The target is phosphoglycolate phosphatase from Rhodospirillales, an enzyme that removes the phosphate from 2-phosphoglycolate. The site of interest takes in a short strand, nearby loops and the flanking helices, and the binder is a nanobody.

Target sequence: MCTLIFDLDGTLIDSLPDVVAASNRLLAEAGRRSIDRAEGAAMVGEGAAPLIERLFEATGDPAEAAEVPALVERFVGFYRDHPADETIIYPGVIETLEALAAHHVPMGICTNKPHEMSMLVMAALGLDRFFSSVIGGGAISVKKPDPAHLLAVVEAMGADPETCVFVGDSPTDVETARRADIPVIAVSYGYSRVPPTELGADCLIDHFADLLPALDRGMGPCRAILRSPDI

Starting nanobody sequence: QVQLAETGGGLVQPGGARTLSCAASESISNFIVIGWYRQAPGKPRELVAEIWGKSYKRYGDSLKGRFTISRDNAANTVNLQMNNLAPEDTALYYCNAALLVNKQVLGYWGQGTQVTVSS

A model of the two together, with the target as the first chain:
């Protein structure tokens, strides 16, 4: 049996426009300059607290460590107001997820995006119907690149780690999968500051629809998905 | 409602050893994490050891090597082996576990078992 776990931002959805909009509302409230999307792309992927720290460092005096939890809460408030105004699902994602679902492939989400926001954004985009388990940032005491985050999703799905493949876009995703001893496919179109060819994933794909052929060619327990006529 | 029950506490001599056991009302294989915390008088509760998924173990700082967590699937228990105990290890020891239910993390605590290391 094949089980797939996905990162969210930069893998399934391009959420950067709404993240930057919420960031700029926070920065304006703090009397700081706005950031653009290129700056935002360099700041996302490691959760809300690192994002806040990078935002404040880039726009003036760093935030004090004691202030960061309140700033995260404020950021989430702004983001909650407009969770998916400009967020899009990457090309090929819906079609590919529908094909996987038609073959009864269990699917889950492992993301550092705040858990509440992950749920709201997926619901707004109609993505939540594909995933039996979702664990976002703050829902548990660990997060990527700690392998416990990915292993918690696997356990919640009732899956065997030996039947799992992780799909992500960043060095954090590759490190998480490696430390969990789970194969990893990277997409090249996400938010990684590291060139995609240097991520060290087991497979690199340029379009999400290439996921199915990639699984068939080299991902052990998922190898026969495309060849099964009844699944 | 999930129930967690700790056993194995009591009085122990310095340098001694003790095994704590946590029994669960449902299969321990259903938890995304299960393990042990402790709380000494006047101190915050702290992580002792935990297992994520099937076998990924984590320990509190400075406790690895003296304390070992394991699961016994046949007995449906999670056990904490404590060696070379010192008065500083005197605490109420709690079993803790979490499930993911309908995409929400639900946490559970046992009532605790006291370990007292004579001074």
């Amino acid at each position: 049996m094949c089980t797939l776990i996905f990162d969210l931002d930069g893998t399934l959805i391009d959420s950067l426009p709404d993240v930057v909009a919420a960031s700029n509302r926070l920065l304006a409230e703090a009397g700081r300059r706005s950031i653009d999307r290129a700056e935002g792309a360099a700041m996302v992927g490691e959760g809300a607290a690192p994002l806040i720290e990078r935002l404040f460092e880039a726009t003036g005096d760093p935030a004090e460590a004691a202030e960061v939890p309140a700033l995260v809460e404020r950021f989430v408030g702004f983001y909650r107001d407009h969770p998916a105004d400009e967020t899009i699902i990457y090309p090929g994602v819906i079609e590919t997820l529908e094909a996987l679902a038609a073959h009864h492939v269990p699917m889950g989400i492992c993301t550092n995006k705040p858990h509440e926001m992950s749920m709201l954004v997926m619901a707004a985009l109609g993505l939540d119907r594909f995933f039996s388990s979702v664990i976002g940032g703050g829902a548990i005491s660990v997060k990527k690149p700690d392998p416990a985050h990915l292993l918690a999703v696997v356990e919640a799905m009732g899956a065997d780690p030996e039947t799992c493949v992780f799909v992500g876009d960043s060095p954090t995703d590759v490190e998480t999968a490696r430390r969990a001893d789970i194969p990893v496919i990277a997409v090249s179109y996400g938010y990684s500051r590291v060139p995609p060819t240097e991520l060290g994933a087991d497979c690199l794909i340029d379009h999400f629809a290439d996921l199915l052929p990639a699984l068939d060619r080299g991902m052990g327990p998922c190898r026969a998905i495309l060849r099964s006529p009844d699944i | 409602q999930v129930q967690l029950a700790e056993t194995g506490g009591g009085l122990v001599q310095p340098g001694g050893a003790r095994t704590l056991s946590c029994a669960a009302s449902e299969s321990i294989s259903n938890f995304i994490v299960i393990g042990w915390y402790r709380q000494a008088p006047g101190k915050p509760r702290e992580l002792v050891a935990e297992i994520w998924g099937k076998s990924y173990k984590r320990y509190g700082d400075s406790l690895k090597g003296r304390f070992t967590i394991s699961r016994d699937n046949a007995a449906n228990t999670v056990n904490l082996q404590m060696n070379n105990l010192a008065p500083e290890d005197t605490a109420l020891y709690y079993c803790n576990a979490a499930l993911l239910v309908n995409k929400q993390v639900l946490g559970y605590w046992g009532q605790g078992t006291q370990v007292t290391v004579s001074s």

Residues are numbered sequentially along each chain, without an antibody numbering scheme. On the target, the strand runs from Ser133 to Ile135 and leads into a loop carrying Ala139 to Val142. Helices contribute His115, Met119 and Asp128, along with a surface extending from Pro147 to Ala156.

Each step edits the template, meaning the best design so far, and is compared with it. Every structure and binding outcome here is computed, and none has been measured.

## Step 1: Positions 52 and 53

Trp52Phe/Gly53Arg, in CDR2, is predicted to be strongly deleterious. In the template, Trp52 lies against target Ile140, Val142, Ala148 and Ala152, while Gly53 just grazes Leu151 and Glu155. The variant cannot be placed reliably on the target. A smaller ring may give up hydrophobic contact, and arginine may crowd the helix, but this step cannot separate the effects. Neither edit is kept.

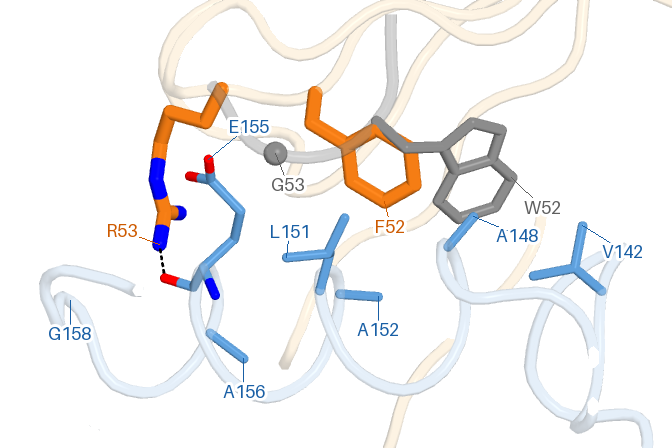
Trp52Phe/Gly53Arg is shown with old side chains in gray, new ones in orange, and target residues, including Val142, Ala148, Leu151 and Glu155, in blue. These views use one predicted model apiece and draw its polar contacts as dashes; the description keeps to bonds found in a majority of the models.

## Step 2: Position 103

With Lys103Val, predicted binding is greatly reduced. This CDR3 lysine extends across target Met119 and Val134 and hydrogen bonds to the backbone of Asp128 and Phe131, while its own backbone bonds to His115. With valine, no dependable complex emerges. A short, branched side chain probably cannot span this part of the site, and Lys103 stays.

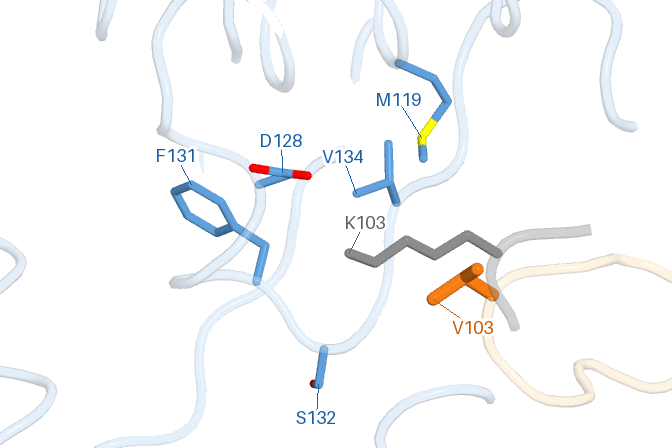
Lys103Val is laid onto the template's pose beside target Met119, Asp128, Phe131 and Val134.

## Step 3: Position 31

Phe31Leu scores far below the template. Phe31, in CDR1, makes only glancing contact with target Glu155, yet the leucine variant has no well-defined binding position. The contacts do not explain so large a loss, although the ring might support the shape of its own loop. The edit is dropped.

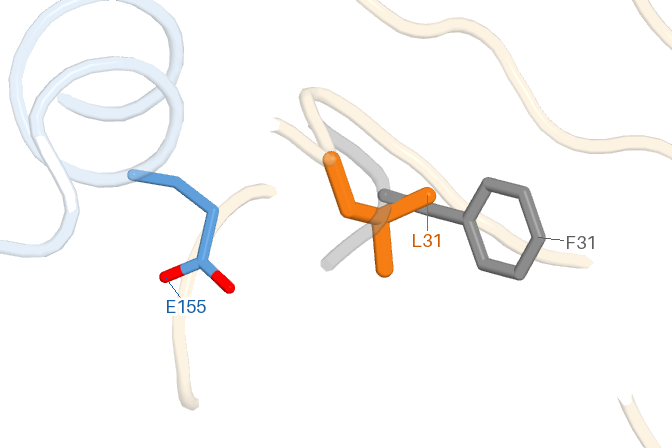
Phe31Leu is shown with target Glu155.

## Step 4: Positions 52 and 99

Trp52Tyr/Leu99Gln greatly improves predicted binding. Tyr52 keeps tryptophan's contacts with target Val142 and Ala148, gives up Ile140 and Ala152, and forms a hydrogen bond to Ser141. Binder Arg58 also comes to rest against target Val142. Position 99, in CDR3, has no consistent contact with the target before or after.

Tyrosine plausibly suits this spot by offering a ring to the nonpolar side chains and a hydroxyl to the serine. An indirect contribution from Gln99 cannot be excluded, however. Both edits enter the template.

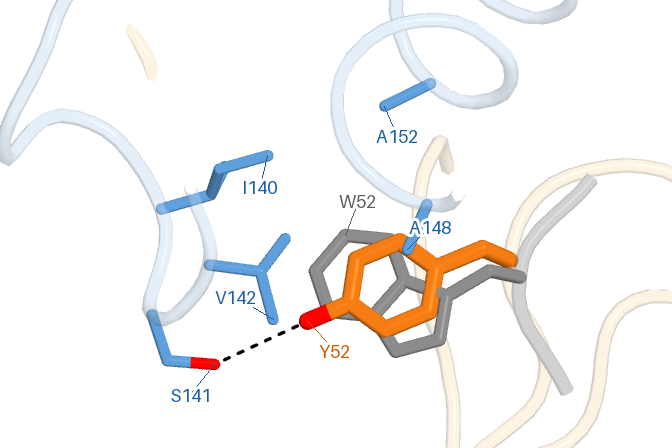
Trp52Tyr is shown among target Ile140, Ser141, Val142, Ala148 and Ala152.

## Step 5: Position 105

The Val105Leu variant is markedly inferior by the score. Val105, in CDR3, nestles against Ala139 and Ile140 of the target loop, whereas the leucine variant finds no reliable placement. Leucine is also hydrophobic, but it is longer and branches farther from the backbone, which suggests that shape matters here. The template keeps valine.

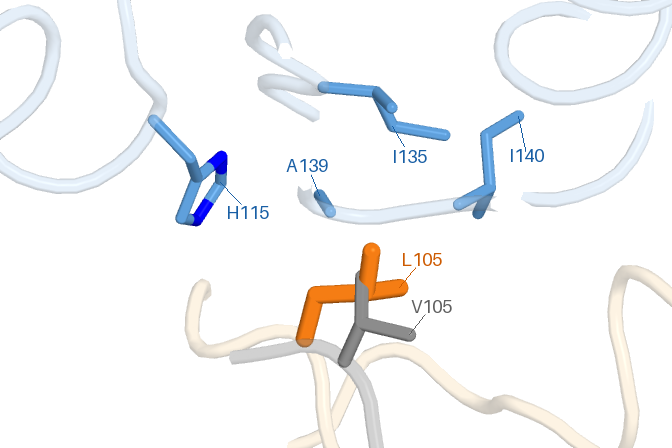
Val105Leu appears with target His115, Ile135, Ala139 and Ile140.

## Step 6: Position 29

Ser29His is predicted to be neutral. Serine and histidine alike only brush target Glu155 from CDR1. This position seems to lie at the rim of the interface, where a larger side chain has room but gains nothing. The template stays as it is.

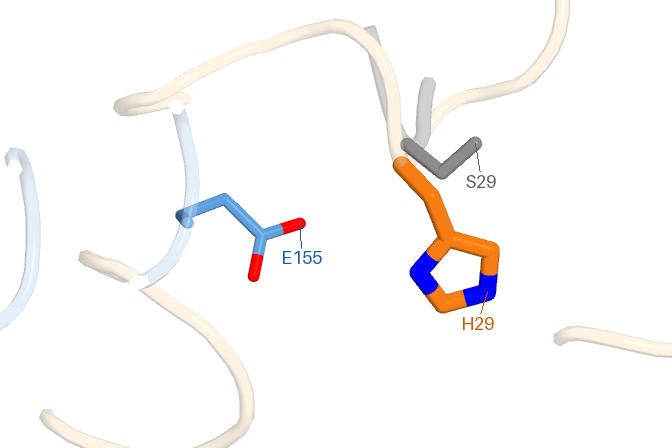
Ser29His is drawn beside target Glu155.

## Step 7: Position 56

After Tyr56Trp, predicted binding is sharply reduced. Tyr56, in CDR2, covers the helical target residues Pro147, Ala148 and Leu151, and with tryptophan the arrangement of the complex becomes uncertain. Aromatic rings often sit well against proline, but the larger indole may not fit the space available. Tyr56 is retained.

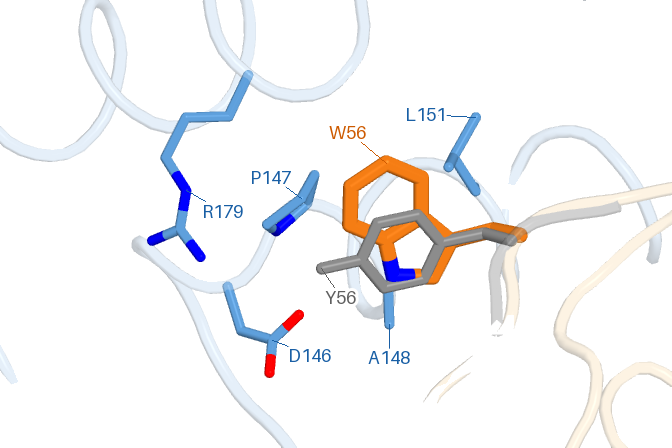
Tyr56Trp is shown with target Asp146, Pro147, Ala148, Leu151 and Arg179.

## Step 8: Position 53

Gly53Arg, now made alone, scores far below the template and is discarded. Glycine lies just within reach of target Leu151 and Glu155. Arginine could in principle pair with that glutamate, but no trustworthy complex is predicted. There may be too little room, or the loop may need a backbone conformation that favors glycine. This edit could therefore account for the loss in step 1, leaving the effect of Trp52Phe unresolved.

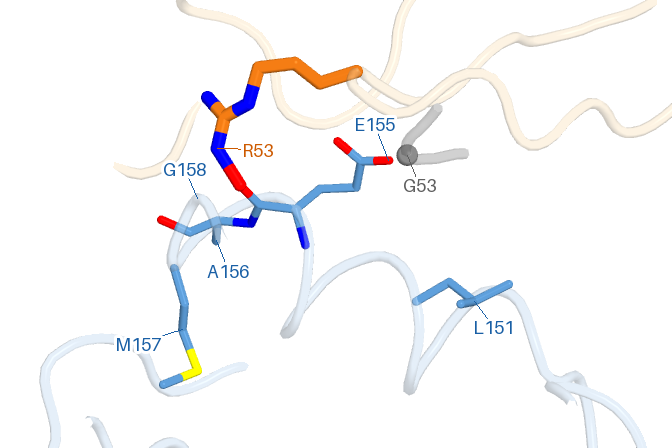
Gly53Arg appears beside target Leu151 and Glu155 to Gly158.

## Step 9: Positions 32 and 100

Ile32Leu/Leu100Phe is predicted to be highly deleterious. In CDR1, residue 32 keeps its contact with target Ala156 but trades Ala152 for Glu155. In CDR3, Phe100 meets target Ser133, Ile135 and Ala156, just as leucine does.

The more telling change lies elsewhere, as binder Lys103 loses its hydrogen bonds to target His115, Asp128 and Phe131. The bulkier ring may displace CDR3, or the change at position 32 may tilt the nanobody. Neither edit can be blamed alone, and neither is kept.

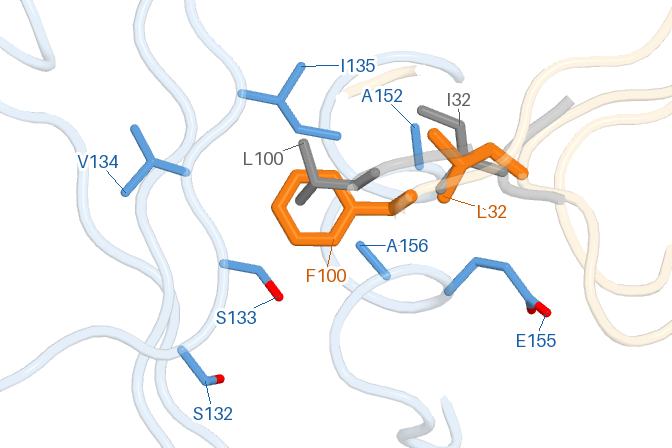
Ile32Leu/Leu100Phe is shown with target Ser133, Ile135, Ala152, Glu155 and Ala156.

## Step 10: Position 50

Glu50Asp leaves predicted binding essentially unchanged. The CDR2 glutamate only skims target Ser141, and the shorter aspartate makes no lasting contact. The salt bridge from binder Arg58 to target Asp146 also disappears, which suggests that it contributes little or that its loss is offset. The template keeps Glu50.

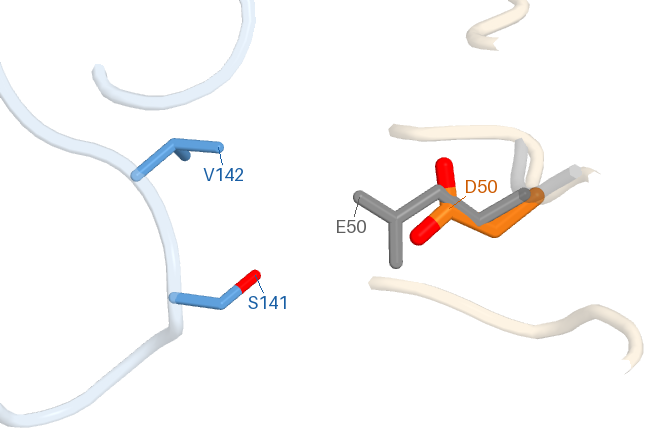
Glu50Asp is drawn with target Ser141 and Val142.

## Step 11: Position 103

Lys103Trp scores about level with the template. Tryptophan preserves the backbone hydrogen bond to target His115, the bond to the backbone of Phe131, and the contacts with Met119 and Val134. It loses the hydrogen bond to Asp128 but now lies against both Asp128 and Phe131.

Set beside the valine of step 2, this suggests that reach matters more here than positive charge, with extra packing perhaps making up for the lost bond. Lys103 remains in the template.

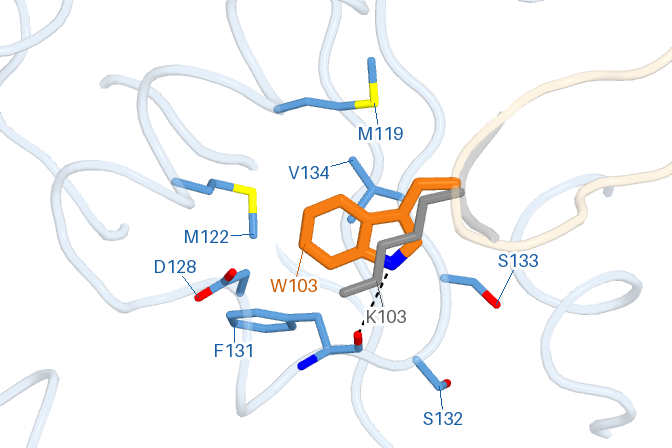
Lys103Trp is shown among target Met119, Asp128, Phe131 and Val134.

## Step 12: Positions 31 and 52

The Phe31Met/Tyr52Phe variant is inferior by the score. Met31, like phenylalanine, has only marginal contact with target Glu155. Phe52 still rests on target Val142 and Ala148 but, lacking a hydroxyl, loses the hydrogen bond to Ser141. The result is consistent with a useful role for that bond, although step 3 shows that position 31 is sensitive too. Both edits are set aside.

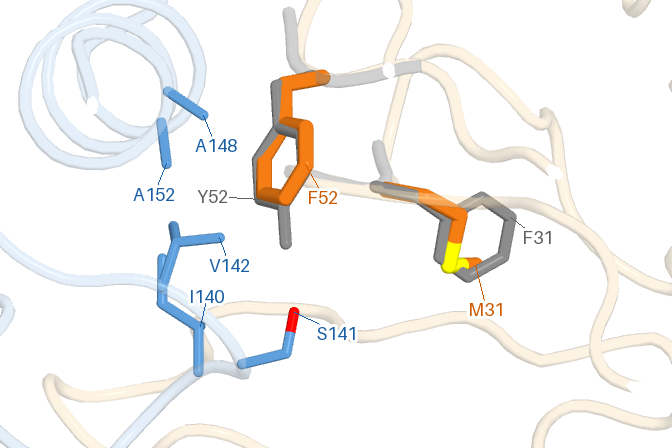
Phe31Met/Tyr52Phe appears with target Ile140, Ser141, Val142, Ala148 and Ala152.

## Step 13: Position 105

Val105Ala greatly reduces predicted binding and is not kept. Valine's methyl groups can reach target Ala139 and Ile140, and without them the nanobody has no convincing position on the target. Alanine probably leaves this space underfilled, whereas leucine in step 5 may overfill it.

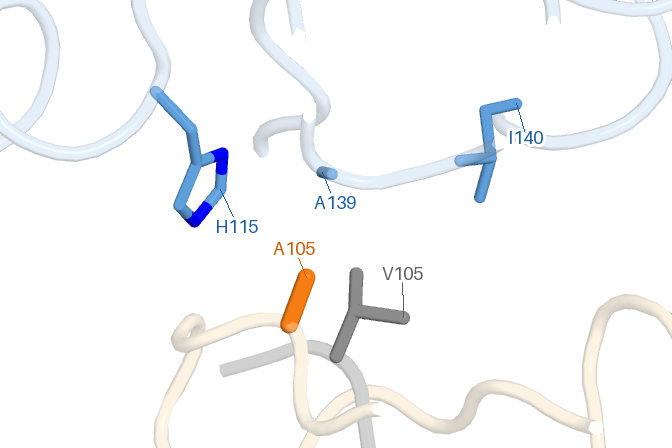
Val105Ala is shown with target His115, Ala139 and Ile140.

## Step 14: Position 105

Val105Ile scores below the template. Isoleucine holds the contact with target Ala139 but loses Ile140, and binder Lys103 loses its contact with target Val134. Isoleucine branches at the beta carbon, as valine does, which may explain why it costs less than leucine. Even so, its extra carbon seems enough to shift CDR3, and Val105 stays.

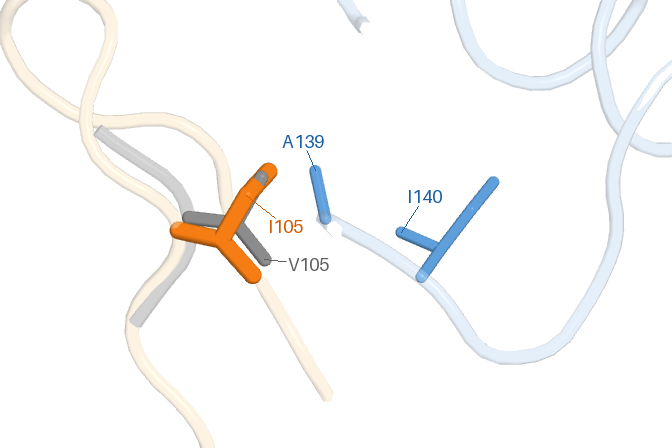
Val105Ile is drawn beside target Ala139 and Ile140.

## Step 15: Position 55

Ser55Asp is predicted to be beneficial. Neither residue makes a persistent contact with the target, so the contacts offer no explanation. Aspartate might stabilize the CDR2 turn or alter longer-range electrostatics, but both ideas are conjecture. Asp55 joins the template.

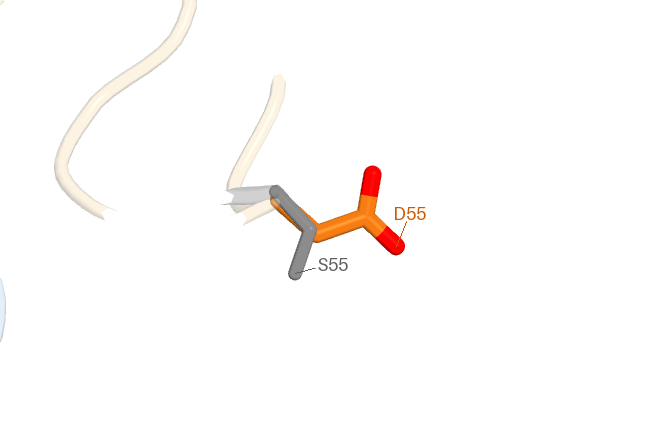
Ser55Asp is shown with no target residue close enough to be drawn.

## Step 16: Position 100

With Leu100Glu, predicted binding is improved. Leucine lies against target Ser133, Ile135 and Ala156. Glutamate gives up Ile135, keeps the other contacts, and adds hydrogen bonds to Ser133 and the backbone of Val134. Binder Lys103 also gains contact with target Ser132.

An exposed strand can offer polar groups that leucine cannot use. Glutamate probably satisfies them with its carboxylate while its methylene groups preserve some of the packing. Glu100 is carried forward.

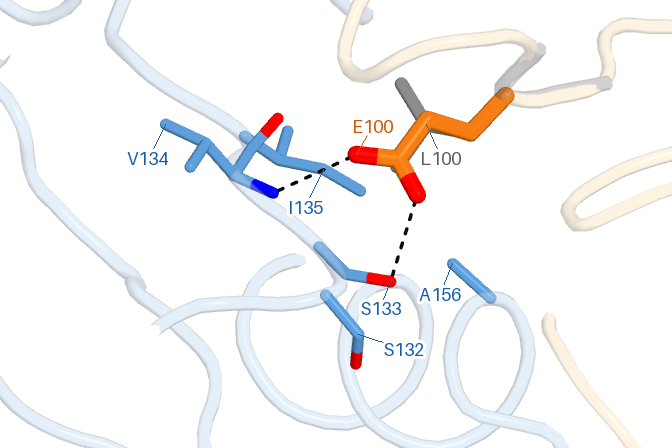
Leu100Glu appears with target Ser132 to Ile135 and Ala156.

## Step 17: Position 32

Ile32Val is predicted to be about neutral. Valine still meets target Ala152 and Ala156 but no longer reaches Glu155, and binder Val105 loses contact with target Ile140. A smaller beta-branched residue appears sufficient to cover these alanines, though it brings no advantage. The template keeps Ile32.

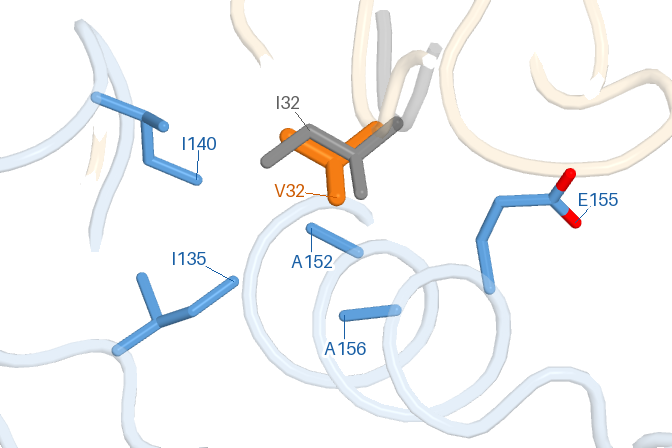
Ile32Val is shown with target Ile135, Ile140, Ala152, Glu155 and Ala156.

## The resulting design

The best design overall carries Trp52Tyr/Ser55Asp/Leu99Gln/Leu100Glu. It is far superior to the starting nanobody by the score, and its interface is predicted with confidence.

Final sequence: QVQLAETGGGLVQPGGARTLSCAASESISNFIVIGWYRQAPGKPRELVAEIYGKDYKRYGDSLKGRFTISRDNAANTVNLQMNNLAPEDTALYYCNAAQEVNKQVLGYWGQGTQVTVSS

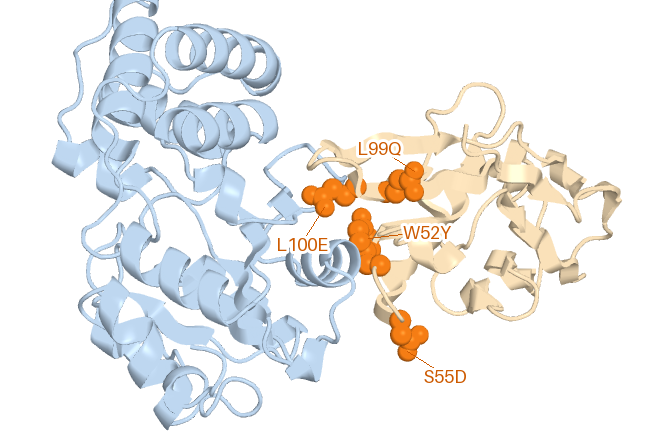
The whole final complex is shown with the target in pale blue, the binder in pale orange, and side chains that differ from the start as orange spheres.

## What the target favors

In CDR3, the predictions favor glutamate at position 100, where it hydrogen bonds to the target strand at Ser133 and Val134. Position 103 calls for a side chain long enough to reach target Asp128 and Phe131, with lysine and tryptophan serving about equally. At position 105, against target Ala139 and Ile140, valine is preferred to both the smaller and the larger residues tried.

In CDR2, they favor tyrosine at position 52, with its ring on target Val142 and Ala148 and its hydroxyl toward Ser141, although its gain is seen only together with binder Gln99. Tyrosine also suits position 56, over target Pro147, Ala148 and Leu151. In CDR1, either isoleucine or valine at position 32 covers target Ala152 and Ala156. Binder Phe31, Gly53 and Asp55 are favored despite having little or no direct contact.

The changes to avoid, on these predictions, are arginine at position 53, tryptophan at 56, a short side chain such as valine at 103, a change of size at 105, leucine at 31, and the pairs Ile32Leu/Leu100Phe and Phe31Met/Tyr52Phe. Overall, the modelled site favors closely fitted side chains, with polar groups placed toward its serines and exposed backbone, over added hydrophobic bulk.